An arginine in a loop of the target, a DUF1508 domain-containing protein, stood out at the site where this antibody Fv was modelled. The light chain met that loop, while the heavy chain lay mostly across the neighbouring strands. The structures and effects described here were all computed, and none was checked by experiment.

Target sequence: MNTMKLISNGETYTVARLDSGVYQVLCGERFLGFVERAGSIYVALSGTRYDRAVEAGQALSLGKAAALLRAPFESTVPTELLSAA

Starting Fv, numbered sequentially along each chain: VH: EVQLVQSGAEVKKPGSSVKVSCKASGGTFKSQAFSWVRQAPGQGLEWMGAIWPIVDLRNYAQKFQGRVTITADESTSTAYMELSSLRSEDTAVYYCARIDLLNGWFDYWGQGTLVTVSS VL: NFMLTQPHSVSESPGKTVTISCTRSSGDIEDYGAQWYQQRPGSAPTTVIYEDDKRASGVPDRFSGSIDSSSNSASLTISGLKTEDEADYYCQSFDYNRPYLIFGGGTKLTVL

Modelled complex:
């Protein structure tokens, strides 16, 4: 199985490892971008297309790299409110 | 190589439903995504919808919302498209095609299935 | 939603060059990409160009694709036209934010 759910800042992300080894990242039905593993780090790639995607950041875990693809202004629901629900 | 083989031609009456199958061979079925595209006689290609089994996502063109259902059966490596409440303008060749997950283009096409809707 | 507009038909003589346009009505075409499919009569479509300008396996190098951000369009260019190039050509683009796609209306290429 090459699919996992990750929780970051109270949001649930779907991460699917493709046959190429690239990770595709979604929130709900929205495609957010990609993550690649480069040795011991995970590189977040932002963009609508993999062939044009640009580095958005790096992290030591897949979940934190995927979280870098979250647009700063697309969700305004506080993490504490989501946890209380 | 991936190969997509579709079910045979069908003749249907208005108001009925049709279910077309698309059997995939090659590759890992669950990691593949499938689209359905139709073409009425003398007309262009029209996207109907797609399924991404690996993330359990389905999306349909608004024109077909409520009438189309796209499913996948991993155990038989088969994708399906069902169109309900058929009308004469639904007469078309129906294609399945595999979607490249990274960039959203079709890298393999099925041979097509003619569905004729007549009274 | 967006539309892709193609000319209904184009024609040109063997050995010459033709360009088929595909204009996207909204959203920047370079962000969503463009693909080209060839369909000969009685056959399923086949991919000729993907990711704007890449040729699919087995496609001759006389087929090329491009995009132009200023006109928000994609182009398929076929040089050294042969009679076997006579077919319908469709452009296609994808919306990654709401994953769906749309085809252009198609262009019938006649080789005189």
């Amino acid at each position: 199985m090459n699919t996992m759910k990750l929780i970051s800042n109270g949001e649930t992300y779907t991460v699917a490892r493709l046959d190429s080894g690239v990770y595709q990242v979604l929130c709900g039905e929205r495609f957010l971008g990609f993550v690649e593993r480069a040795g011991s780090i995970y590189v977040a790639l932002s963009g609508t297309r993999y062939d044009r995607a640009v580095e958005a950041g790096q992290a030591l875990s897949l979940g934190k790299a995927a979280a870098l693809l979250r647009a700063p202004f697309e969700s305004t629901v506080p993490t504490e409110l989501l946890s209380a629900a | 190589e991936v190969q997509l083989v579709q079910s045979g031609a069908e003749v249907k009456k208005p108001g009925s439903s049709v279910k077309v199958s698309c059997k995939a061979s090659g590759g890992t079925f669950k990691s593949q995504a499938f689209s359905w595209v139709r073409q009425a006689p003398g007309q262009g290609l029209e996207w109907m919808g797609a399924i991404w089994p690996i993330v359990d996502l389905r999306n349909y063109a608004q024109k077909f919302q409520g009438r189309v259902t796209i499913t996948a059966d991993e155990s038989t490596s088969t994708a399906y498209m069902e169109l309900s409440s058929l009308r004469s303008e639904d007469t078309a060749v129906y294609y399945c095609a595999r979607i490249d997950l990274l960039n959203g283009w079709f890298d393999y096409w099925g041979q097509g299935t003619l569905v004729t809707v007549s009274s | 939603n967006f539309m892709l507009t193609q000319p209904h038909s184009v024609s040109e003589s063997p050995g010459k060059t033709v360009t088929i346009s595909c204009t996207r009505s909204s959203g920047d075409i370079e962000d969503y990409g463009a693909q080209w499919y060839q369909q000969r009569p009685g056959s399923a479509p086949t991919t000729v160009i993907y990711e704007d300008d890449k040729r699919a396996s087995g496609v001759p190098d006389r087929f090329s694709g491009s995009i132009d951000s200023s006109s928000n369009s994609a182009s398929l260019t076929i040089s050294g036209l042969k009679t076997e190039d006579e077919a319908d050509y469709y452009c296609q683009s994808f919306d990654y934010n709401r994953p769906y796609l749309i085809f252009g209306g198609g262009t019938k290429l006649t080789v005189l």

Binding with D to R at light position 31 was predicted to worsen. The aspartate had made a backbone hydrogen bond to target T48, and the variant could not be placed reliably. An added positive charge near target R49 may have been repelled. The starting Fv remained the working design.

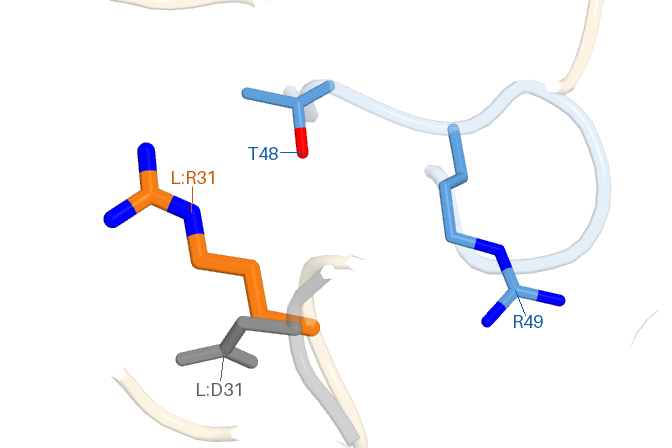
D to R at light position 31 beside target T48 and R49, with the old side chain gray, the new one orange and target residues blue. These views use one predicted model apiece and draw its polar contacts as dashes; the text counts only contacts that most of the models share.

When S to L at heavy position 31 was introduced, predicted binding improved. Serine had offered a hydrogen bond to target D19, whereas leucine lay against target N2, R17, L18 and D19, probably burying more surface. Heavy Q32 now supplied a hydrogen bond to D19, and contact with target A16 passed from heavy I54 to heavy W52. The change was kept.

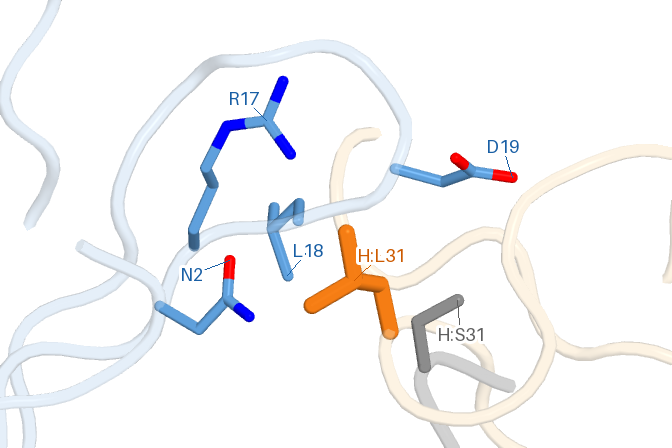
S to L at heavy position 31, with target N2, R17, L18 and D19.

What I to N at heavy position 54 did was sharply reduce predicted binding. Isoleucine had rested on target N2 and T3, and with asparagine no dependable complex emerged. Nonpolar bulk seemed useful here even against polar neighbours, and isoleucine stayed.

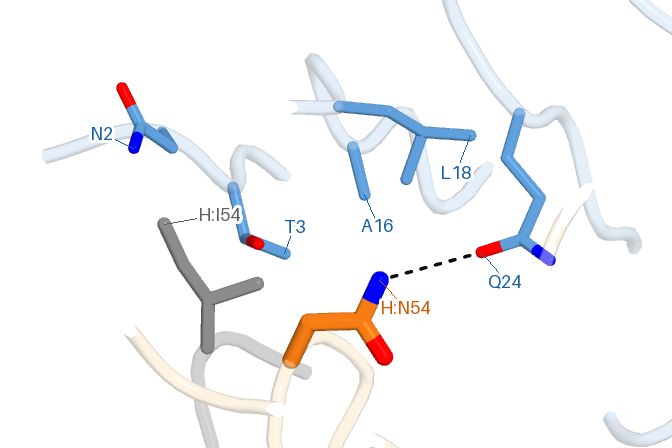
I to N at heavy position 54, with target N2, T3 and A16.

Binding with N to Y at light position 97 held about level in the prediction. A backbone hydrogen bond with target R30 gave way to tyrosine packing against target E29 and R30. Light R98 picked up target F31 and T48, while heavy L101, light Y96 and light P99 lost their packing on F31. Gains and losses may have cancelled, and the working design was left as it was.

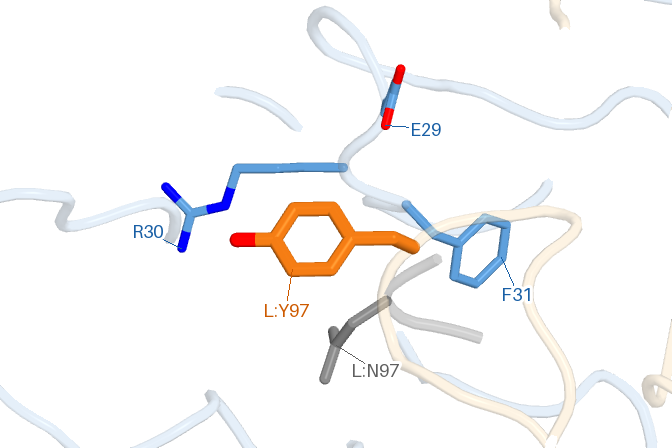
N to Y at light position 97, with target E29, R30 and F31.

With Y to E introduced at light position 32, modelled binding weakened. Both residues only grazed target R49, so the acid gained no salt bridge, and heavy L101 lost contact with target F31. These small shifts did not clearly explain the result. Tyrosine was retained.

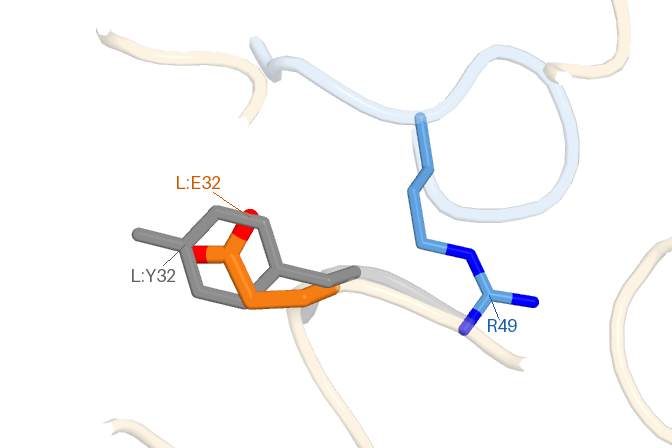
Y to E at light position 32, with target R49.

What W to Q at heavy position 52 and N to Y at light position 97 did together was boost predicted binding. Tryptophan had covered target A16, L18, Q24, L26 and F31, while the smaller glutamine hydrogen-bonded to Q24. The tyrosine leaned on target R30. Heavy L31 gained a backbone hydrogen bond with target D19, and heavy N103 bonded to the backbone of target Y50 and D51, although other contacts with F31 were lost. Since the tyrosine alone had been neutral, glutamine probably made the difference, by itself or in combination, perhaps by letting the heavy loops settle closer. Both changes were carried forward.

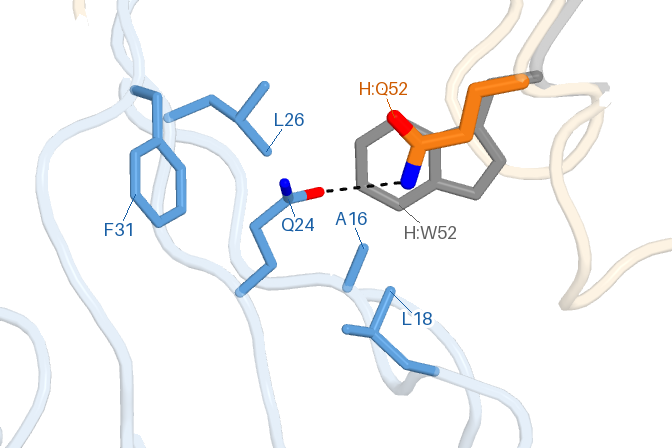
W to Q at heavy position 52, with target A16, L18, Q24, L26 and F31.

Binding with L to N at heavy position 57, L to T at heavy position 101 and G to E at light position 33 was predicted to worsen greatly. The leucines had touched target E29 and L18 respectively, and the glycine had scarcely reached target R49. The variant had no trustworthy placement and was dropped. Lost nonpolar contact or crowding at the glycine's position could each have been responsible.

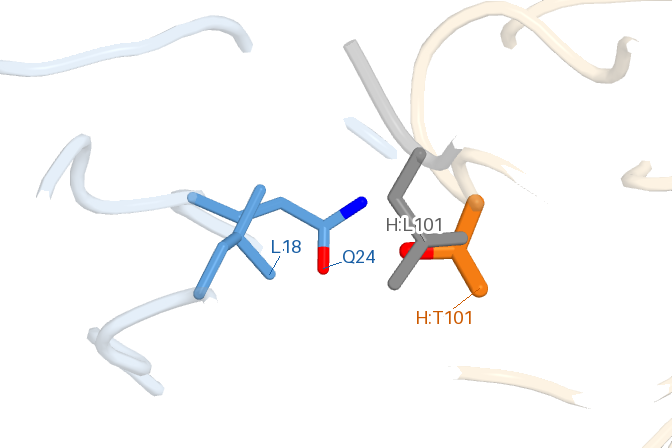
L to T at heavy position 101, overlaid on the earlier complex, with target L18 and Q24.

When G to Y at heavy position 27 and L to I at heavy position 102 went in, predicted binding fell steeply. The glycine had only brushed target D19, but the leucine had nestled among target L18, V22, F34 and Y50, sharing a backbone hydrogen bond with Y50. No convincing complex remained. Isoleucine branches nearer the backbone and may have fitted poorly, or the tyrosine may have been too bulky. Neither was kept.

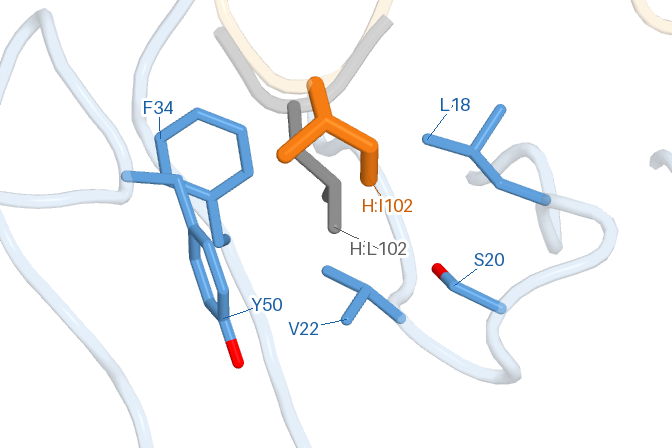
L to I at heavy position 102, with target L18, V22, F34 and Y50.

The combined effect of G to H at heavy position 27, K to I at heavy position 30 and Q to Y at heavy position 52 was to cut predicted binding severely. The glycine and lysine had been marginal, near target D19 and target N2 and A85 respectively, whereas the glutamine had bonded to target Q24. Losing that bond was a plausible cause, but the variant's placement was uncertain and the changes could not be separated. All were discarded.

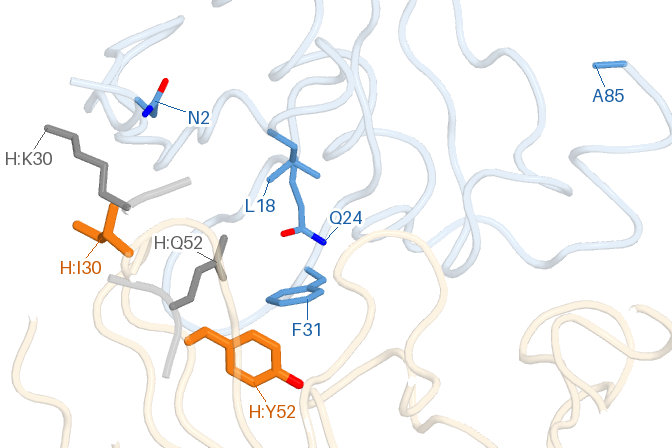
Q to Y at heavy position 52 and K to I at heavy position 30, with target N2, Q24 and A85.

Binding with E to Q at light position 30, E to P at light position 51 and Y to D at light position 96 was predicted to improve. Light position 30 kept its backbone hydrogen bond to target R49. Proline removed an acid that had pressed against target D51, and light K54 formed a salt bridge with that aspartate. At light position 96, packing on target F31 and T48 was exchanged for contact with target R30 and a backbone hydrogen bond with F31. Better charge matching was a likely reason, though no change was tried alone. All three entered the working design.

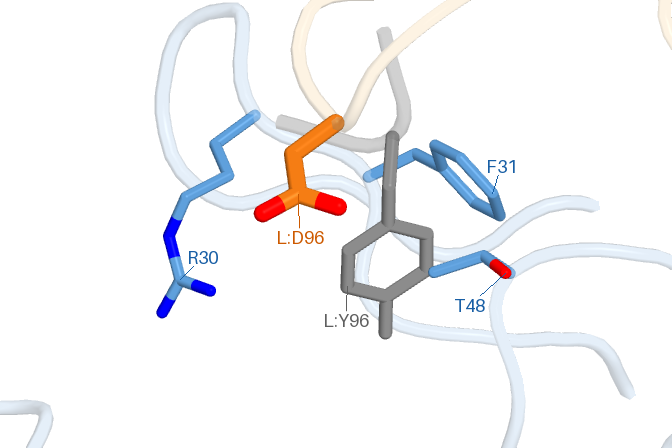
Y to D at light position 96, the old binder overlaid on the new complex, with target R30, F31 and T48.

Once G to S at light position 33 and D to K at light position 95 were introduced, computed binding weakened greatly. Serine reached target R49, and neither residue at light position 95 held a lasting target contact. Light D96 lost its bond with target F31, light Y32 came off target T48, and heavy N103 stopped packing against target D51. The harm was possibly indirect, through altered loop shape, and the pair was set aside.

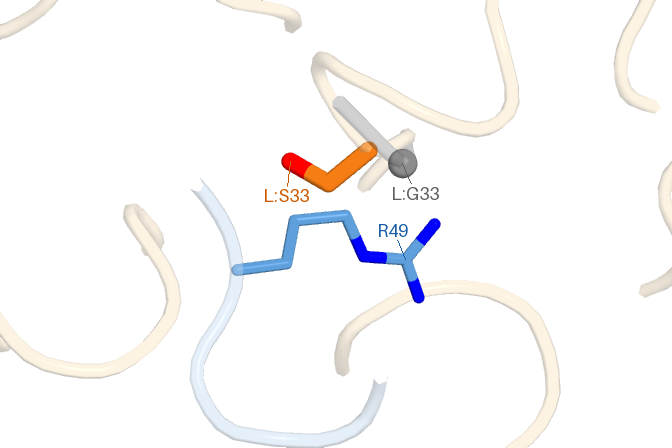
G to S at light position 33, with target R49.

What L to K at heavy position 101 did was strongly reduce predicted binding. Leucine had sat against target L18, and the lysine variant found no reliable fit. Burying a charge on that nonpolar surface was probably costly, and leucine stayed.

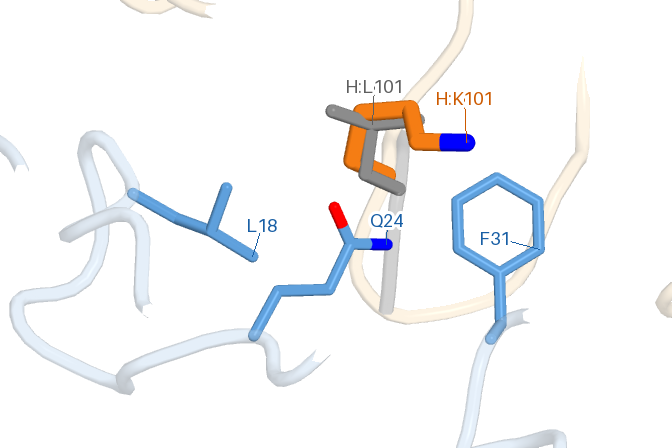
L to K at heavy position 101, with target L18, Q24 and F31.

Binding with R to S at light position 98 worsened greatly in the model. Arginine had lain along target F31 and hydrogen-bonded to the backbone of target T48. Serine instead made a backbone bond with target E29, and light F94 gained contact with target R49, but heavy L31 and N103 lost their hydrogen bonds to the target backbone. The long side chain apparently helped seat both chains, and it was retained.

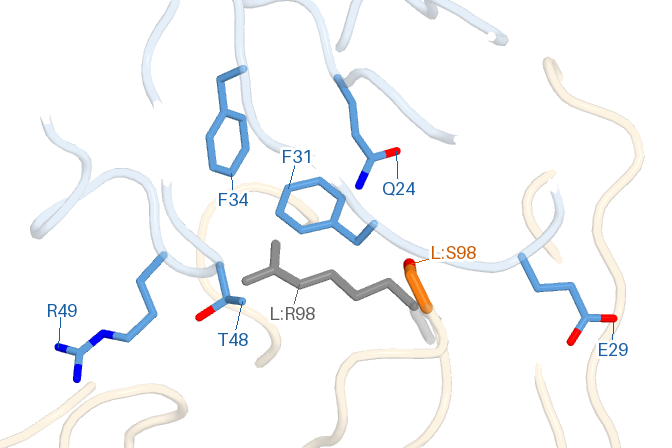
R to S at light position 98, with target E29, F31 and T48.

When L to N at heavy position 31, P to L at heavy position 53 and Q to E at light position 30 were introduced, predicted binding dropped sharply. Asparagine hydrogen-bonded to target N2 and D19 but gave up target L18, and heavy T28 and Q32 lost their hold on D19. Heavy position 53 stayed off the target, although heavy I54 gained target T3 and A16. The glutamate only skimmed target R49 and R52, without the earlier backbone bond. Disruption around D19 may have contributed, and none of the changes was adopted.

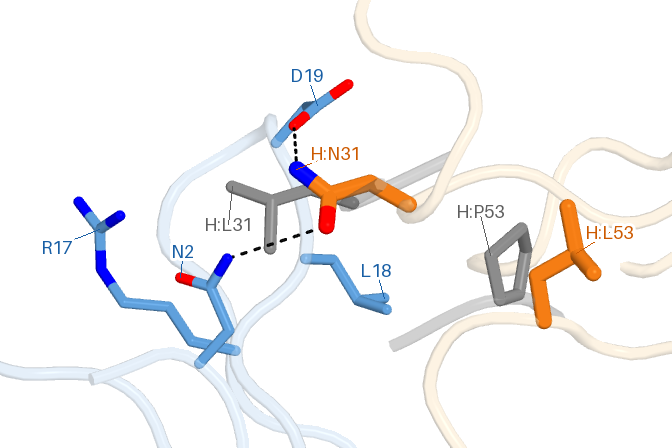
L to N at heavy position 31 and P to L at heavy position 53, with target N2, L18 and D19.

What Q to I at heavy position 52 did was reduce expected binding. Isoleucine could not replace the side-chain hydrogen bond to target Q24 and made no persistent contact of its own, which suggested that the bond mattered. Glutamine stayed.

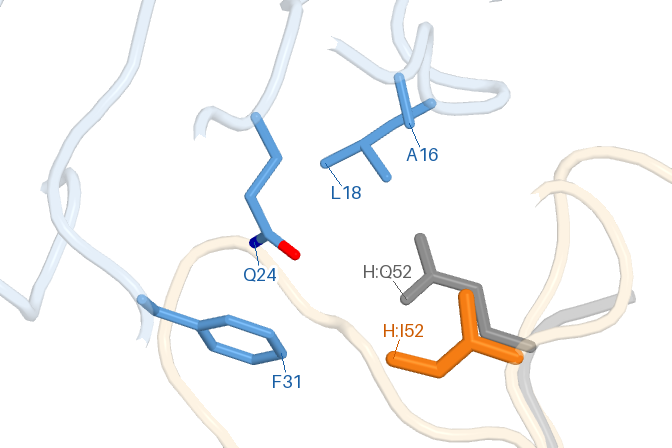
Q to I at heavy position 52, with target A16, L18, Q24 and F31.

The best design carried heavy L31 and Q52 with light Q30, P51, D96 and Y97, and was predicted to bind far better than the starting Fv, with a confidently modelled interface.

Final sequence: VH: EVQLVQSGAEVKKPGSSVKVSCKASGGTFKLQAFSWVRQAPGQGLEWMGAIQPIVDLRNYAQKFQGRVTITADESTSTAYMELSSLRSEDTAVYYCARIDLLNGWFDYWGQGTLVTVSS VL: NFMLTQPHSVSESPGKTVTISCTRSSGDIQDYGAQWYQQRPGSAPTTVIYPDDKRASGVPDRFSGSIDSSSNSASLTISGLKTEDEADYYCQSFDDYRPYLIFGGGTKLTVL

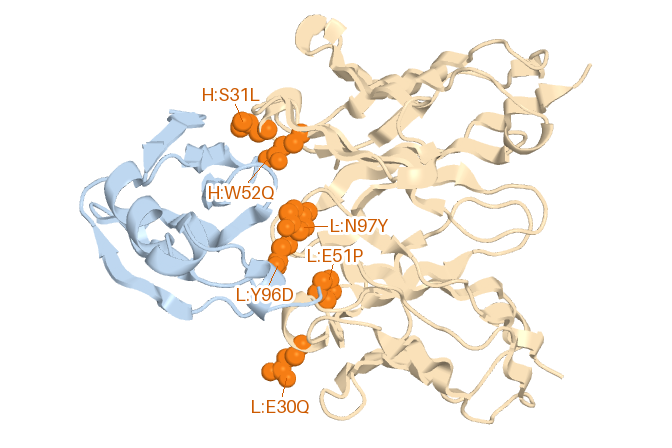
The final complex, with the target pale blue, the binder pale orange and side chains that differ from the start as orange spheres.

Overall, the predictions favored aliphatic side chains on and beside the target's strands: leucines at heavy positions 31, 101 and 102 around target L18, and isoleucine at heavy position 54 against target N2. They favored glutamine at heavy position 52 as a partner for target Q24, along with intact hydrogen bonds around target D19. On the light chain, they favored arginine at position 98 spanning target F31 and T48, and complementary charges, with light D52 facing target R49, light K54 facing target D51 and light D96 near target R30. They argued against polar or charged replacements for the aliphatic contacts, arginine at light position 31 and glutamate at light position 32. Less certainly, because those changes came in groups, they also disfavored an acid beside target D51 and larger residues in place of heavy G27 and light G33.